The target is a CopG family ribbon-helix-helix protein from Nitrososphaeraceae.

Target sequence: MKTATKRRKSATEGVTFRLPSDNLEQLCKEAETRQISVNTLVNQIVNEHLDWHLYAAQAKLYYVPKPFISRVLEKFTEQQLSELAEASAKKDFVDIGLLLRGEFTMSSFLSILENWSRISDIPYRAEEIENTQKIIIEHNMGSKYSYLFKEIYRLLLENSFETKAKFDITDNTIVLTFDQGARPLEKETEC

Starting minibinder: MEDVDVSAADGLYRRLLLRFRDDDGDRYRILAYSEDEDMSDIDKSDEYIYLVLQKRRGEDEWEVVRAVRVAGREARLTTLLLRRAIDER

Computed backbone of the complex, before any changes:
């Protein structure tokens, strides 16, 4: 036997599972609805678990009904929400971002924003026009939610990424727009 | 995690993990150093890397505050611990 033979990562490897027949039937129906193969669906589920849910659990994320959170936020003034955003953005959300992605950079923040929206069933769009990034989040959780998270995103962008963004908010939508002009120090590979 | 001299990371590839400020407004960063140029899977690896916490002293001047050697899969939690140690000084 050759010692320490590194296994080359292949694109795929085969394995056979035995699943309860009801679960397999439901997987086949869901795959058909999405117009993908069962194999593709299973890979998506496994990838989501390994790349998101495991880390979300470490970050202590959990499920809360959206209407309940909306009602809680309605009890606060915008000034109180600004104070909450200030207290939370510098520490709590940076820590959550680190746990979710292993780093907290513009790239990882944008990835978190998109994936958190998708997993939460919040419509998300991103458009890029002439070095301007525009992100649209249709949360449907009320004006206080829009205000609170606009403030959180503004603080994260300014403090962690030195980026100033334009925010347009409504009762149910946050739009943020910013330029991707300055490049981080990504090409330095030597001491 | 094992405290090391920052020279142990000489010649390795580096990647910015985080920039942050303390309560006094002082600026810090945490860098990961690895023998592998592709660090996209760093936090799933049993191979050792170095995490270096630095404090900004000037425009291009960074002072090493702490350097540690850790397994890659422990990098996320160790980065968090290094950041939180600054908050509790």
């Amino acid at each position: 036997m050759k010692t320490a033979t590194k296994r080359r990562k292949s694109a795929t490897e085969g394995v056979t599972f035995r699943l309860p027949s009801d679960n397999l039937e439901q997987l086949c129906k869901e795959a058909e609805t999405r117009q993908i193969s069962v194999n593709t669906l299973v890979n998506q589920i496994v990838n989501e678990h390994l790349d998101w849910h495991l880390y979300a659990a470490q970050a202590k994320l959990y499920y809360v009904p959206k209407p309940f959170i909306s009602r809680v936020l309605e009890k606060f003034t915008e000034q109180q929400l600004s104070e909450l955003a200030e207290a939370s953005a510098k520490k709590d959300f940076v820590d959550i971002g680190l746990l979710l992605r292993g780093e907290f950079t513009m790239s990882s923040f944008l990835s978190i924003l998109e994936n958190w929206s998708r997993i939460s069933d919040i419509p998300y769009r991103a458009e890029e026009i002439e070095n301007t990034q525009k992100i649209i989040i249709e949360h449907n959780m009320g004006s206080k939610y829009s205000y609170l998270f606009k403030e959180i995103y503004r603080l994260l962008l300014e403090n962690s990424f030195e980026t100033k963004a334009k925010f347009d908010i409504t009762d149910n939508t946050i739009v943020l727009t910013f330029d991707q002009g300055a490049r981080p120090l990504e090409k330095e590979t030597e001491c | 995690m094992e405290d090391v001299d920052v020279s142990a990371a000489d010649g390795l590839y580096r990647r910015l993990l985080l920039r942050f400020r303390d309560d006094d407004g002082d600026r810090y960063r945490i860098l990961a150093y690895s023998e592998d140029e592709d660090m996209s899977d760093i936090d799933k690896s049993d191979e050792y890397i170095y995490l270096v916490l630095q404090k900004r002293r000037g425009e291009d001047e960074w002072e090493v505050v702490r350097a540690v050697r850790v397994a890659g899969r422990e990098a996320r939690l160790t980065t968090l611990l290094l950041r939180r140690a600054i908050d509790e000084r």

Structures and binding outcomes alike are computed here, and none has been measured.

## Trial 1: I42E+L80I

The I42E+L80I variant is predicted to bind better than the starting design. In the binder's helix, Leu80 rests against target Asp95 and Leu99. Isoleucine keeps both contacts and adds target Leu98, which suggests that a side chain branching nearer the backbone fits this hydrophobic patch better. Binder loop position 42 has no stable contact before or after, so L80I is the likelier cause, although this trial does not separate the two. Both changes enter the working design.

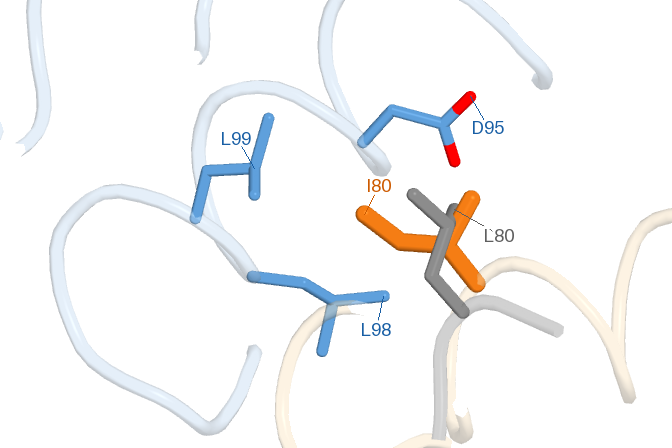
L80I beside target Asp95, Leu98 and Leu99, with the old side chain in gray, the new one in orange and target residues in blue. Dashes in these pictures mark polar contacts in a single prediction; the description keeps to bonds found in a majority of the models.

## Trial 2: R19S

R19S probably gives a better binder, according to the prediction. Arg19, on the binder's first strand, only grazes target Asn159, Ser160 and Glu162, whereas Ser19 hydrogen-bonds to Ser160 through its backbone. The binder also repositions: its Arg21 gains a salt bridge to target Glu162, and its Arg27 settles against that glutamate and bonds to the backbone of target Asn159. Removing a bulky, little-used side chain may let these strands seat more closely. The change is kept.

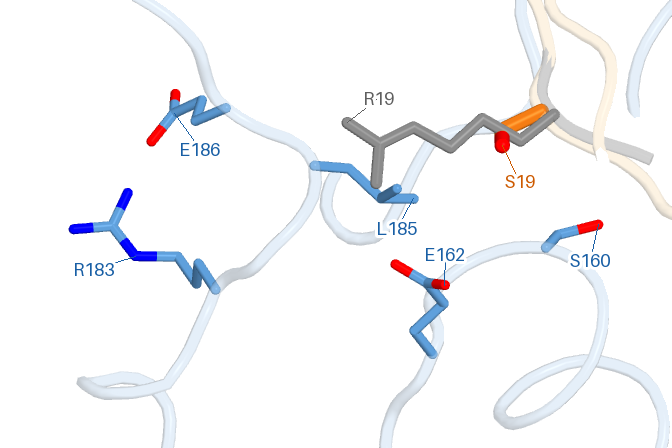
R19S with nearby target residues, including Ser160 and Glu162.

## Trial 3: E37K+R84N

Versus the working design, the E37K+R84N variant is predicted to be an about equally good binder. Binder loop position 37 forms no lasting contact with either charge. In the binder's helix, Asn84 gives up the salt bridge from Arg84 to target Asp95 and only brushes target Lys91, while binder Arg83 comes to rest against that lysine in an altered pose. The Arg84 bridge appears dispensable, perhaps because Arg83 also pairs with Asp95. Neither change is kept.

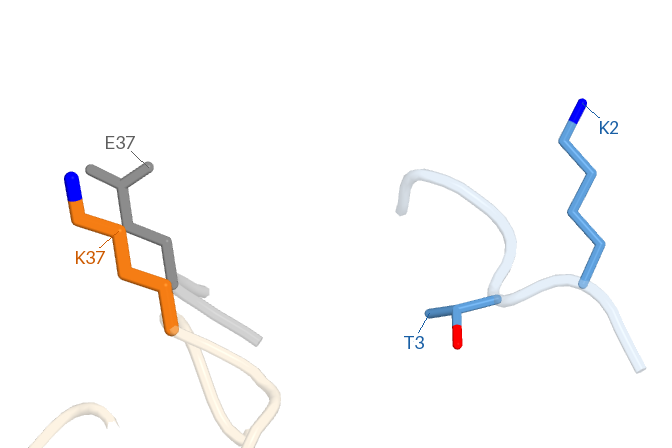
E37K with target Lys2 and Thr3.

## Trial 4: R27K+R76K

In terms of predicted binding, R27K+R76K is a step backward from the working design. On the binder's second strand, Lys27 retains the salt bridge to target Glu162 but loses the hydrogen bond to the Asn159 backbone. In the binder's helix, Arg76 lies against target Tyr55, Leu99, Arg101 and Gly102 and bonds to the backbones of Leu99 and Leu100. Lys76 keeps only the Leu99 and Gly102 contacts, and the binder moves. Since charge is conserved, arginine's broad, flat group of hydrogen-bond donors probably matters at one or both sites. Both arginines stay.

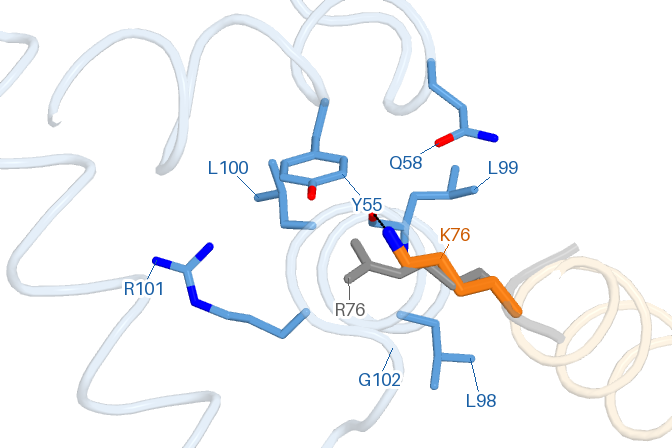
R76K with target residues including Tyr55 and Leu98 through Gly102.

## Trial 5: I80L

Modelled against the working design, the I80L variant is judged to bind worse. Restoring leucine to the binder's helix preserves contact with target Asp95 and Leu99, but drops Leu98 and alters the pose. Because binder Glu42 remains, this reversal isolates position 80 and supports a benefit from isoleucine's shape. Ile80 is retained.

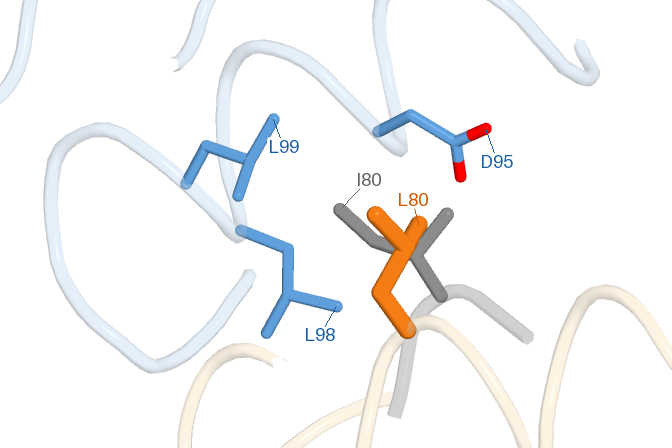
I80L with target Asp95, Leu98 and Leu99.

## Trial 6: L17I+I80R

The L17I+I80R variant, modelled in complex with the target, is seemingly a far weaker binder. On the binder's first strand, Ile17 preserves the backbone hydrogen bond to target Phe104 and adds contact with Glu103. Binder Arg80 touches target Asp95 but abandons both Leu98 and Leu99. New bonds from binder Arg83 to the backbones of target Lys90 and Lys91 do not compensate. Putting a charged residue at the leucine patch is the likelier source of the large loss, though L17I may contribute. Both changes are discarded.

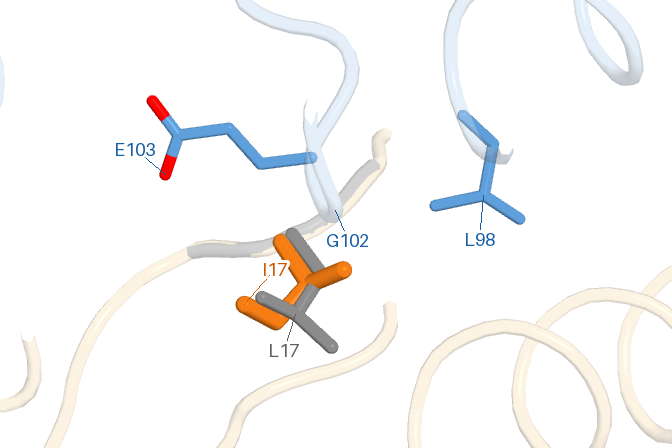
L17I with target Leu98, Gly102 and Glu103.

## Trial 7: D38Q+D60E

The D38Q+D60E variant is predicted to bind worse than the working design. Both positions lie in binder loops and have no persistent target contact before or after. Even so, the binder sits differently: its Leu18 leaves target Leu98, and its Arg27 loses the bond to the backbone of target Asn159. The effect may be indirect, as local contacts do not explain it. Both aspartates stay.

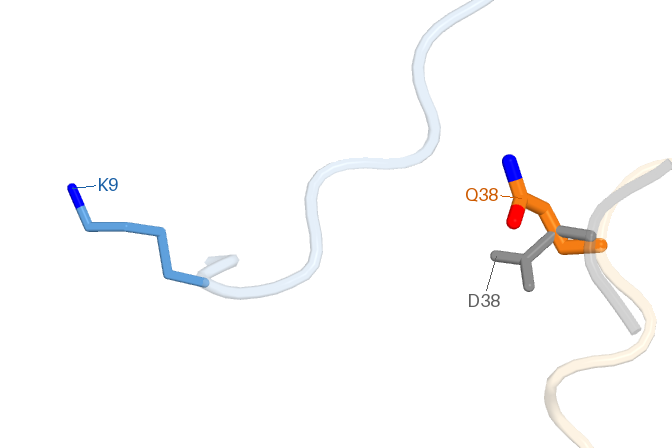
D38Q with target Lys9.

## Trial 8: R83Q

R83Q probably gives a worse binder, according to the prediction. Arg83, in the binder's helix, forms a salt bridge with target Asp95. The shorter, neutral glutamine only skims target Lys90, Val94 and Asp95, and the pose changes. This single change suggests that a long, positive side chain is valuable opposite Asp95. The working design keeps Arg83.

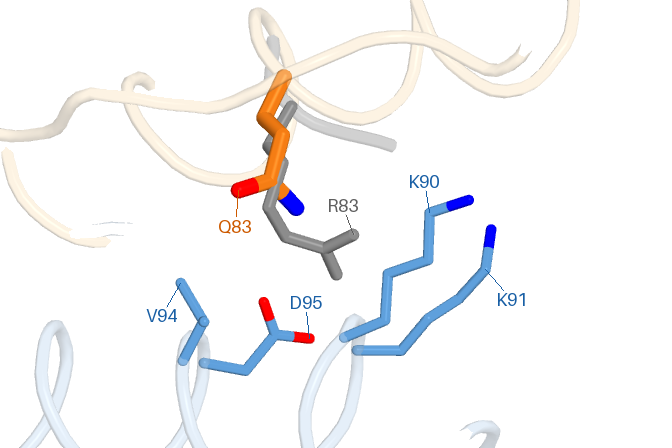
R83Q with target Lys90, Lys91, Val94 and Asp95.

## Trial 9: E37D+R84E

Versus the working design, the E37D+R84E variant is expected to bind about equally well. Binder loop position 37 again has no stable partner. Reversing the charge at binder position 84 trades the salt bridge with target Asp95 for one with Lys91, while leaving a negative charge near Asp95.

As the binder resettles, its Arg14 pairs with target Glu188, its Arg83 nears the like-charged target Lys91, and its Arg76 loses the bond to the backbone of target Leu100. Gains and losses may cancel, or position 84 may simply contribute little, as the asparagine variant also suggests. Neither change is kept.

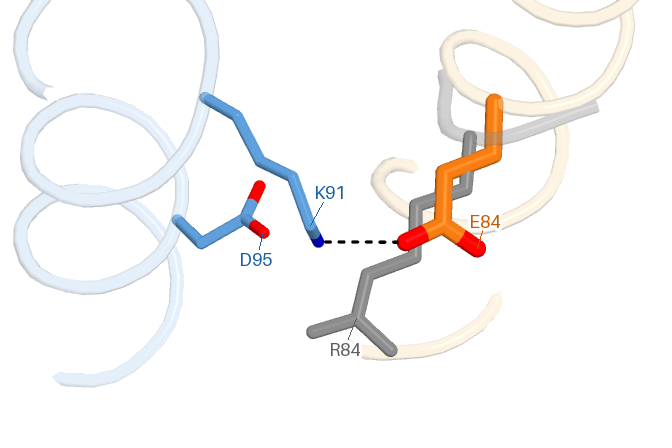
R84E with target Lys91 and Asp95.

## Trial 10: R21L+R76F

For predicted binding, R21L+R76F is a setback relative to the working design. On the binder's first strand, Leu21 rests against target Asn159 but lacks the hydrogen bond to that residue and the salt bridge to Glu162 that Arg21 makes. Binder Phe76 touches only target Gly102, and its ring cannot donate arginine's hydrogen bonds to the Leu99 and Leu100 backbones. In the adjusted pose, binder Arg83 gains contacts with target Lys90 and Val94. Lost polar interactions at either changed site could explain the decline, and both changes are dropped.

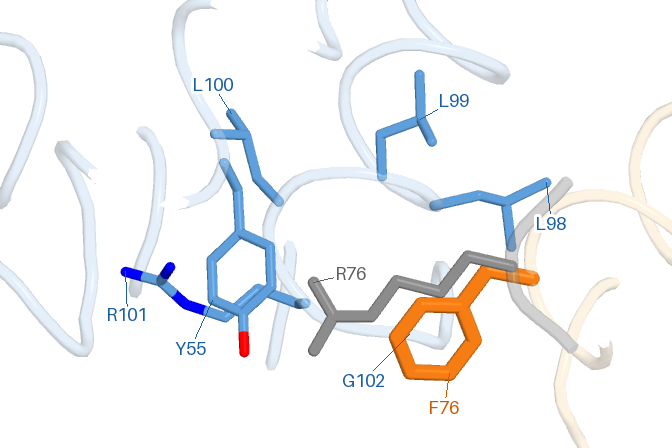
R76F with target Tyr55 and Leu98 through Gly102.

## Trial 11: L31Y+D87L

Compared computationally with the working design, the L31Y+D87L variant is judged to bind better. Position 31, on the binder's second strand, has no lasting target contact as either residue. In the binder's helix, Asp87 grazes target Lys91, while Leu87 grazes Lys90.

The clearer differences come with a new pose. Binder Lys44 meets target Tyr55, and binder Arg83 adds contact with target Val94 and a bond to the Lys90 backbone. Meanwhile, binder Leu18 leaves Val94, and binder Ser19 loses its bond to target Ser160. The benefit seems indirect and cannot be assigned to either change alone. Both join the working design.

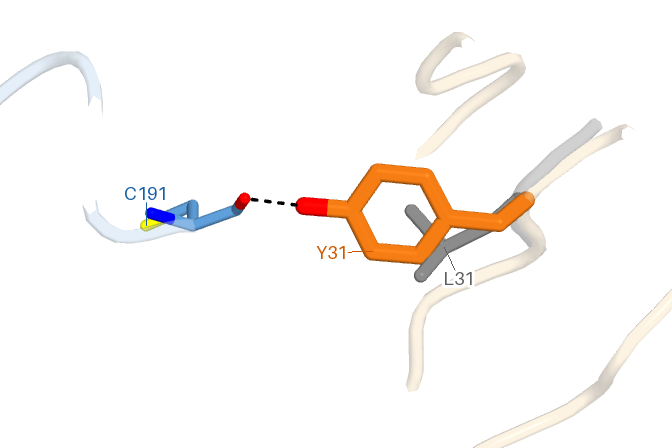
L31Y with target Cys191.

## Trial 12: R14K+S40D

In the modelled complex, the R14K+S40D variant seems no different as a binder from the working design. Arg14, on the binder's first strand, lightly touches target Glu190 and Cys191, whereas Lys14 forms a salt bridge with Glu188. Binder loop position 40 remains without a stable partner, but binder Lys44 loses its hydrogen bond and packing with target Tyr55. The new bridge may offset that loss, or both may count for little. The changes are not kept.

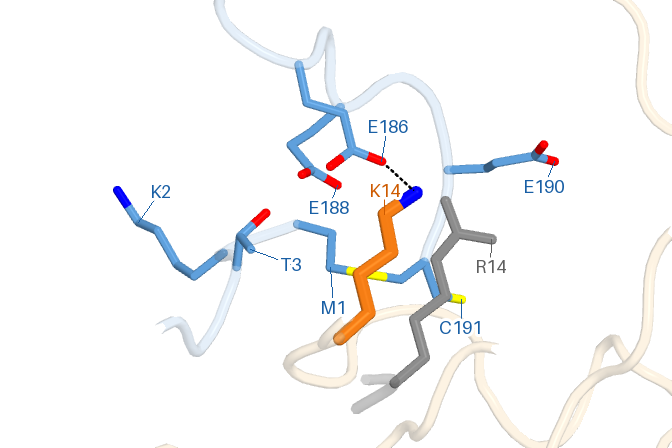
R14K with target residues including Glu188, Glu190 and Cys191.

## Trial 13: I80L

The I80L variant, now carrying binder Tyr31 and Leu87, is predicted to bind worse than the working design. Binder Leu80 again misses target Leu98, and binder Lys44 disengages from target Tyr55. An added bond from binder Arg83 to the backbone of target Lys91 does not make up the difference. The preference for isoleucine thus holds in this background too, and Ile80 stays.

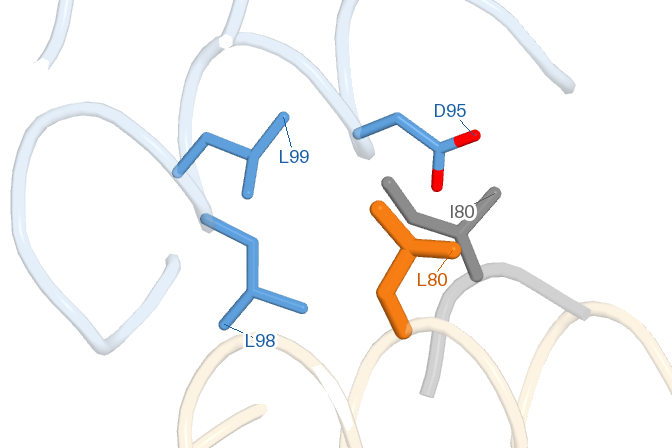
I80L beside target Asp95, Leu98 and Leu99.

## Trial 14: Y31E+I80F

The prediction marks Y31E+I80F as probably a worse binder. Binder Phe80 contacts target Asp95 and Leu99 but not Leu98, so a larger hydrophobic group does not reproduce isoleucine's fit. Binder position 31 still has no consistent contact. Elsewhere, binder Arg21 loses its salt bridge to target Glu162, and binder Lys44 releases target Tyr55. Either change could be responsible, and neither is kept.

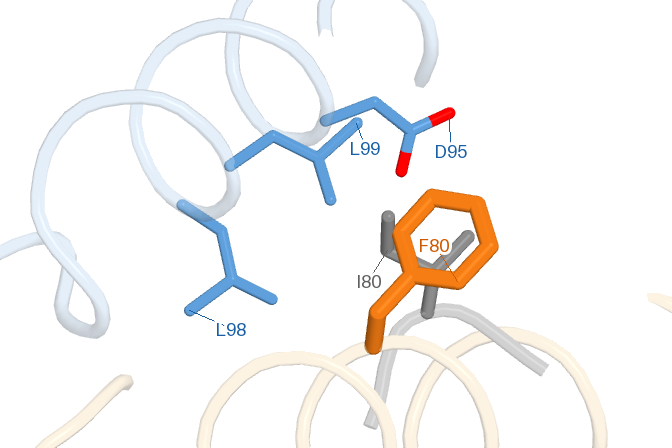
I80F with target Asp95, Leu98 and Leu99.

## Trial 15: Q54E+I80L

Versus the working design, the Q54E+I80L variant is predicted to be the weaker binder. Position 54, on the binder's third strand, makes no stable contact as glutamine or glutamate. Binder Leu80 once more lacks contact with target Leu98, and binder Lys44 no longer lies against target Tyr55. Since I80L alone is unfavorable in this background, it could account for the result, with no sign that Q54E rescues it. Both changes are discarded.

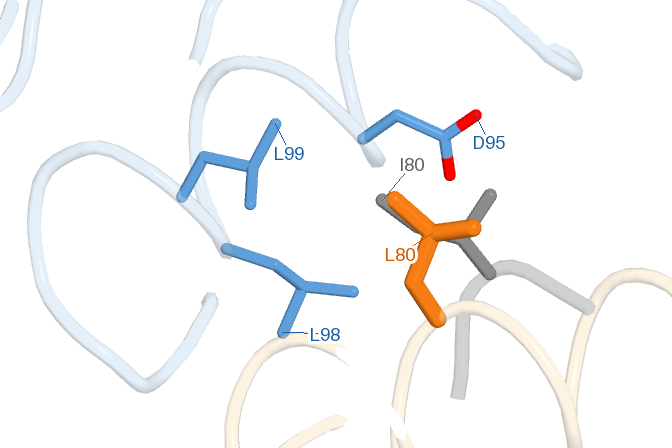
I80L alongside target Asp95, Leu98 and Leu99.

## Final design

The best design overall carries R19S+L31Y+I42E+L80I+D87L. It is predicted to bind far better than the starting design, and its interface is modelled with confidence.

Final sequence: MEDVDVSAADGLYRRLLLSFRDDDGDRYRIYAYSEDEDMSDEDKSDEYIYLVLQKRRGEDEWEVVRAVRVAGREARLTTILLRRAILER

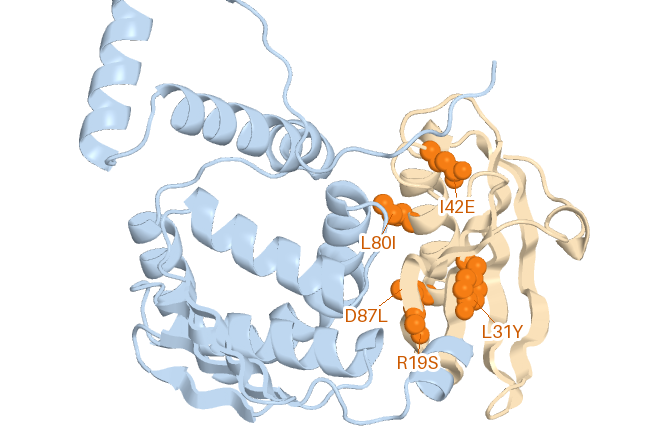
The whole final complex, with the target in pale blue, the binder in pale orange and side chains that differ from the start as orange spheres.

## What the predictions favor

The predictions favor a binder helix that covers target Leu98 and Leu99, with an arginine on either side. Binder position 80 is best served by isoleucine, which reaches both leucines. Variants with leucine, phenylalanine or arginine there lose its Leu98 contact and fare worse. Binder position 83 favors arginine over glutamine opposite target Asp95. Position 76 appears to favor arginine for bonding to the target backbone around Leu99, although its replacements occur only in paired changes.

On the binder's strands, Leu17 pairs its backbone with target Phe104, and small serine is preferred to arginine at position 19. Binder Arg21 and Arg27 meet target Glu162 and seem worth preserving, again on evidence from paired changes. Extra salt bridges are not automatically useful, since variants that add, remove or redirect them at binder positions 14 and 84 leave predicted binding about the same.

The predictions argue against placing charge at position 80, neutralizing position 83, or assuming that lysine can stand in for arginines that bond to the target backbone. Residues without direct contacts also deserve care: replacing binder Asp38 and Asp60 together weakens predicted binding, while the peripheral pair Tyr31 and Leu87 is favored.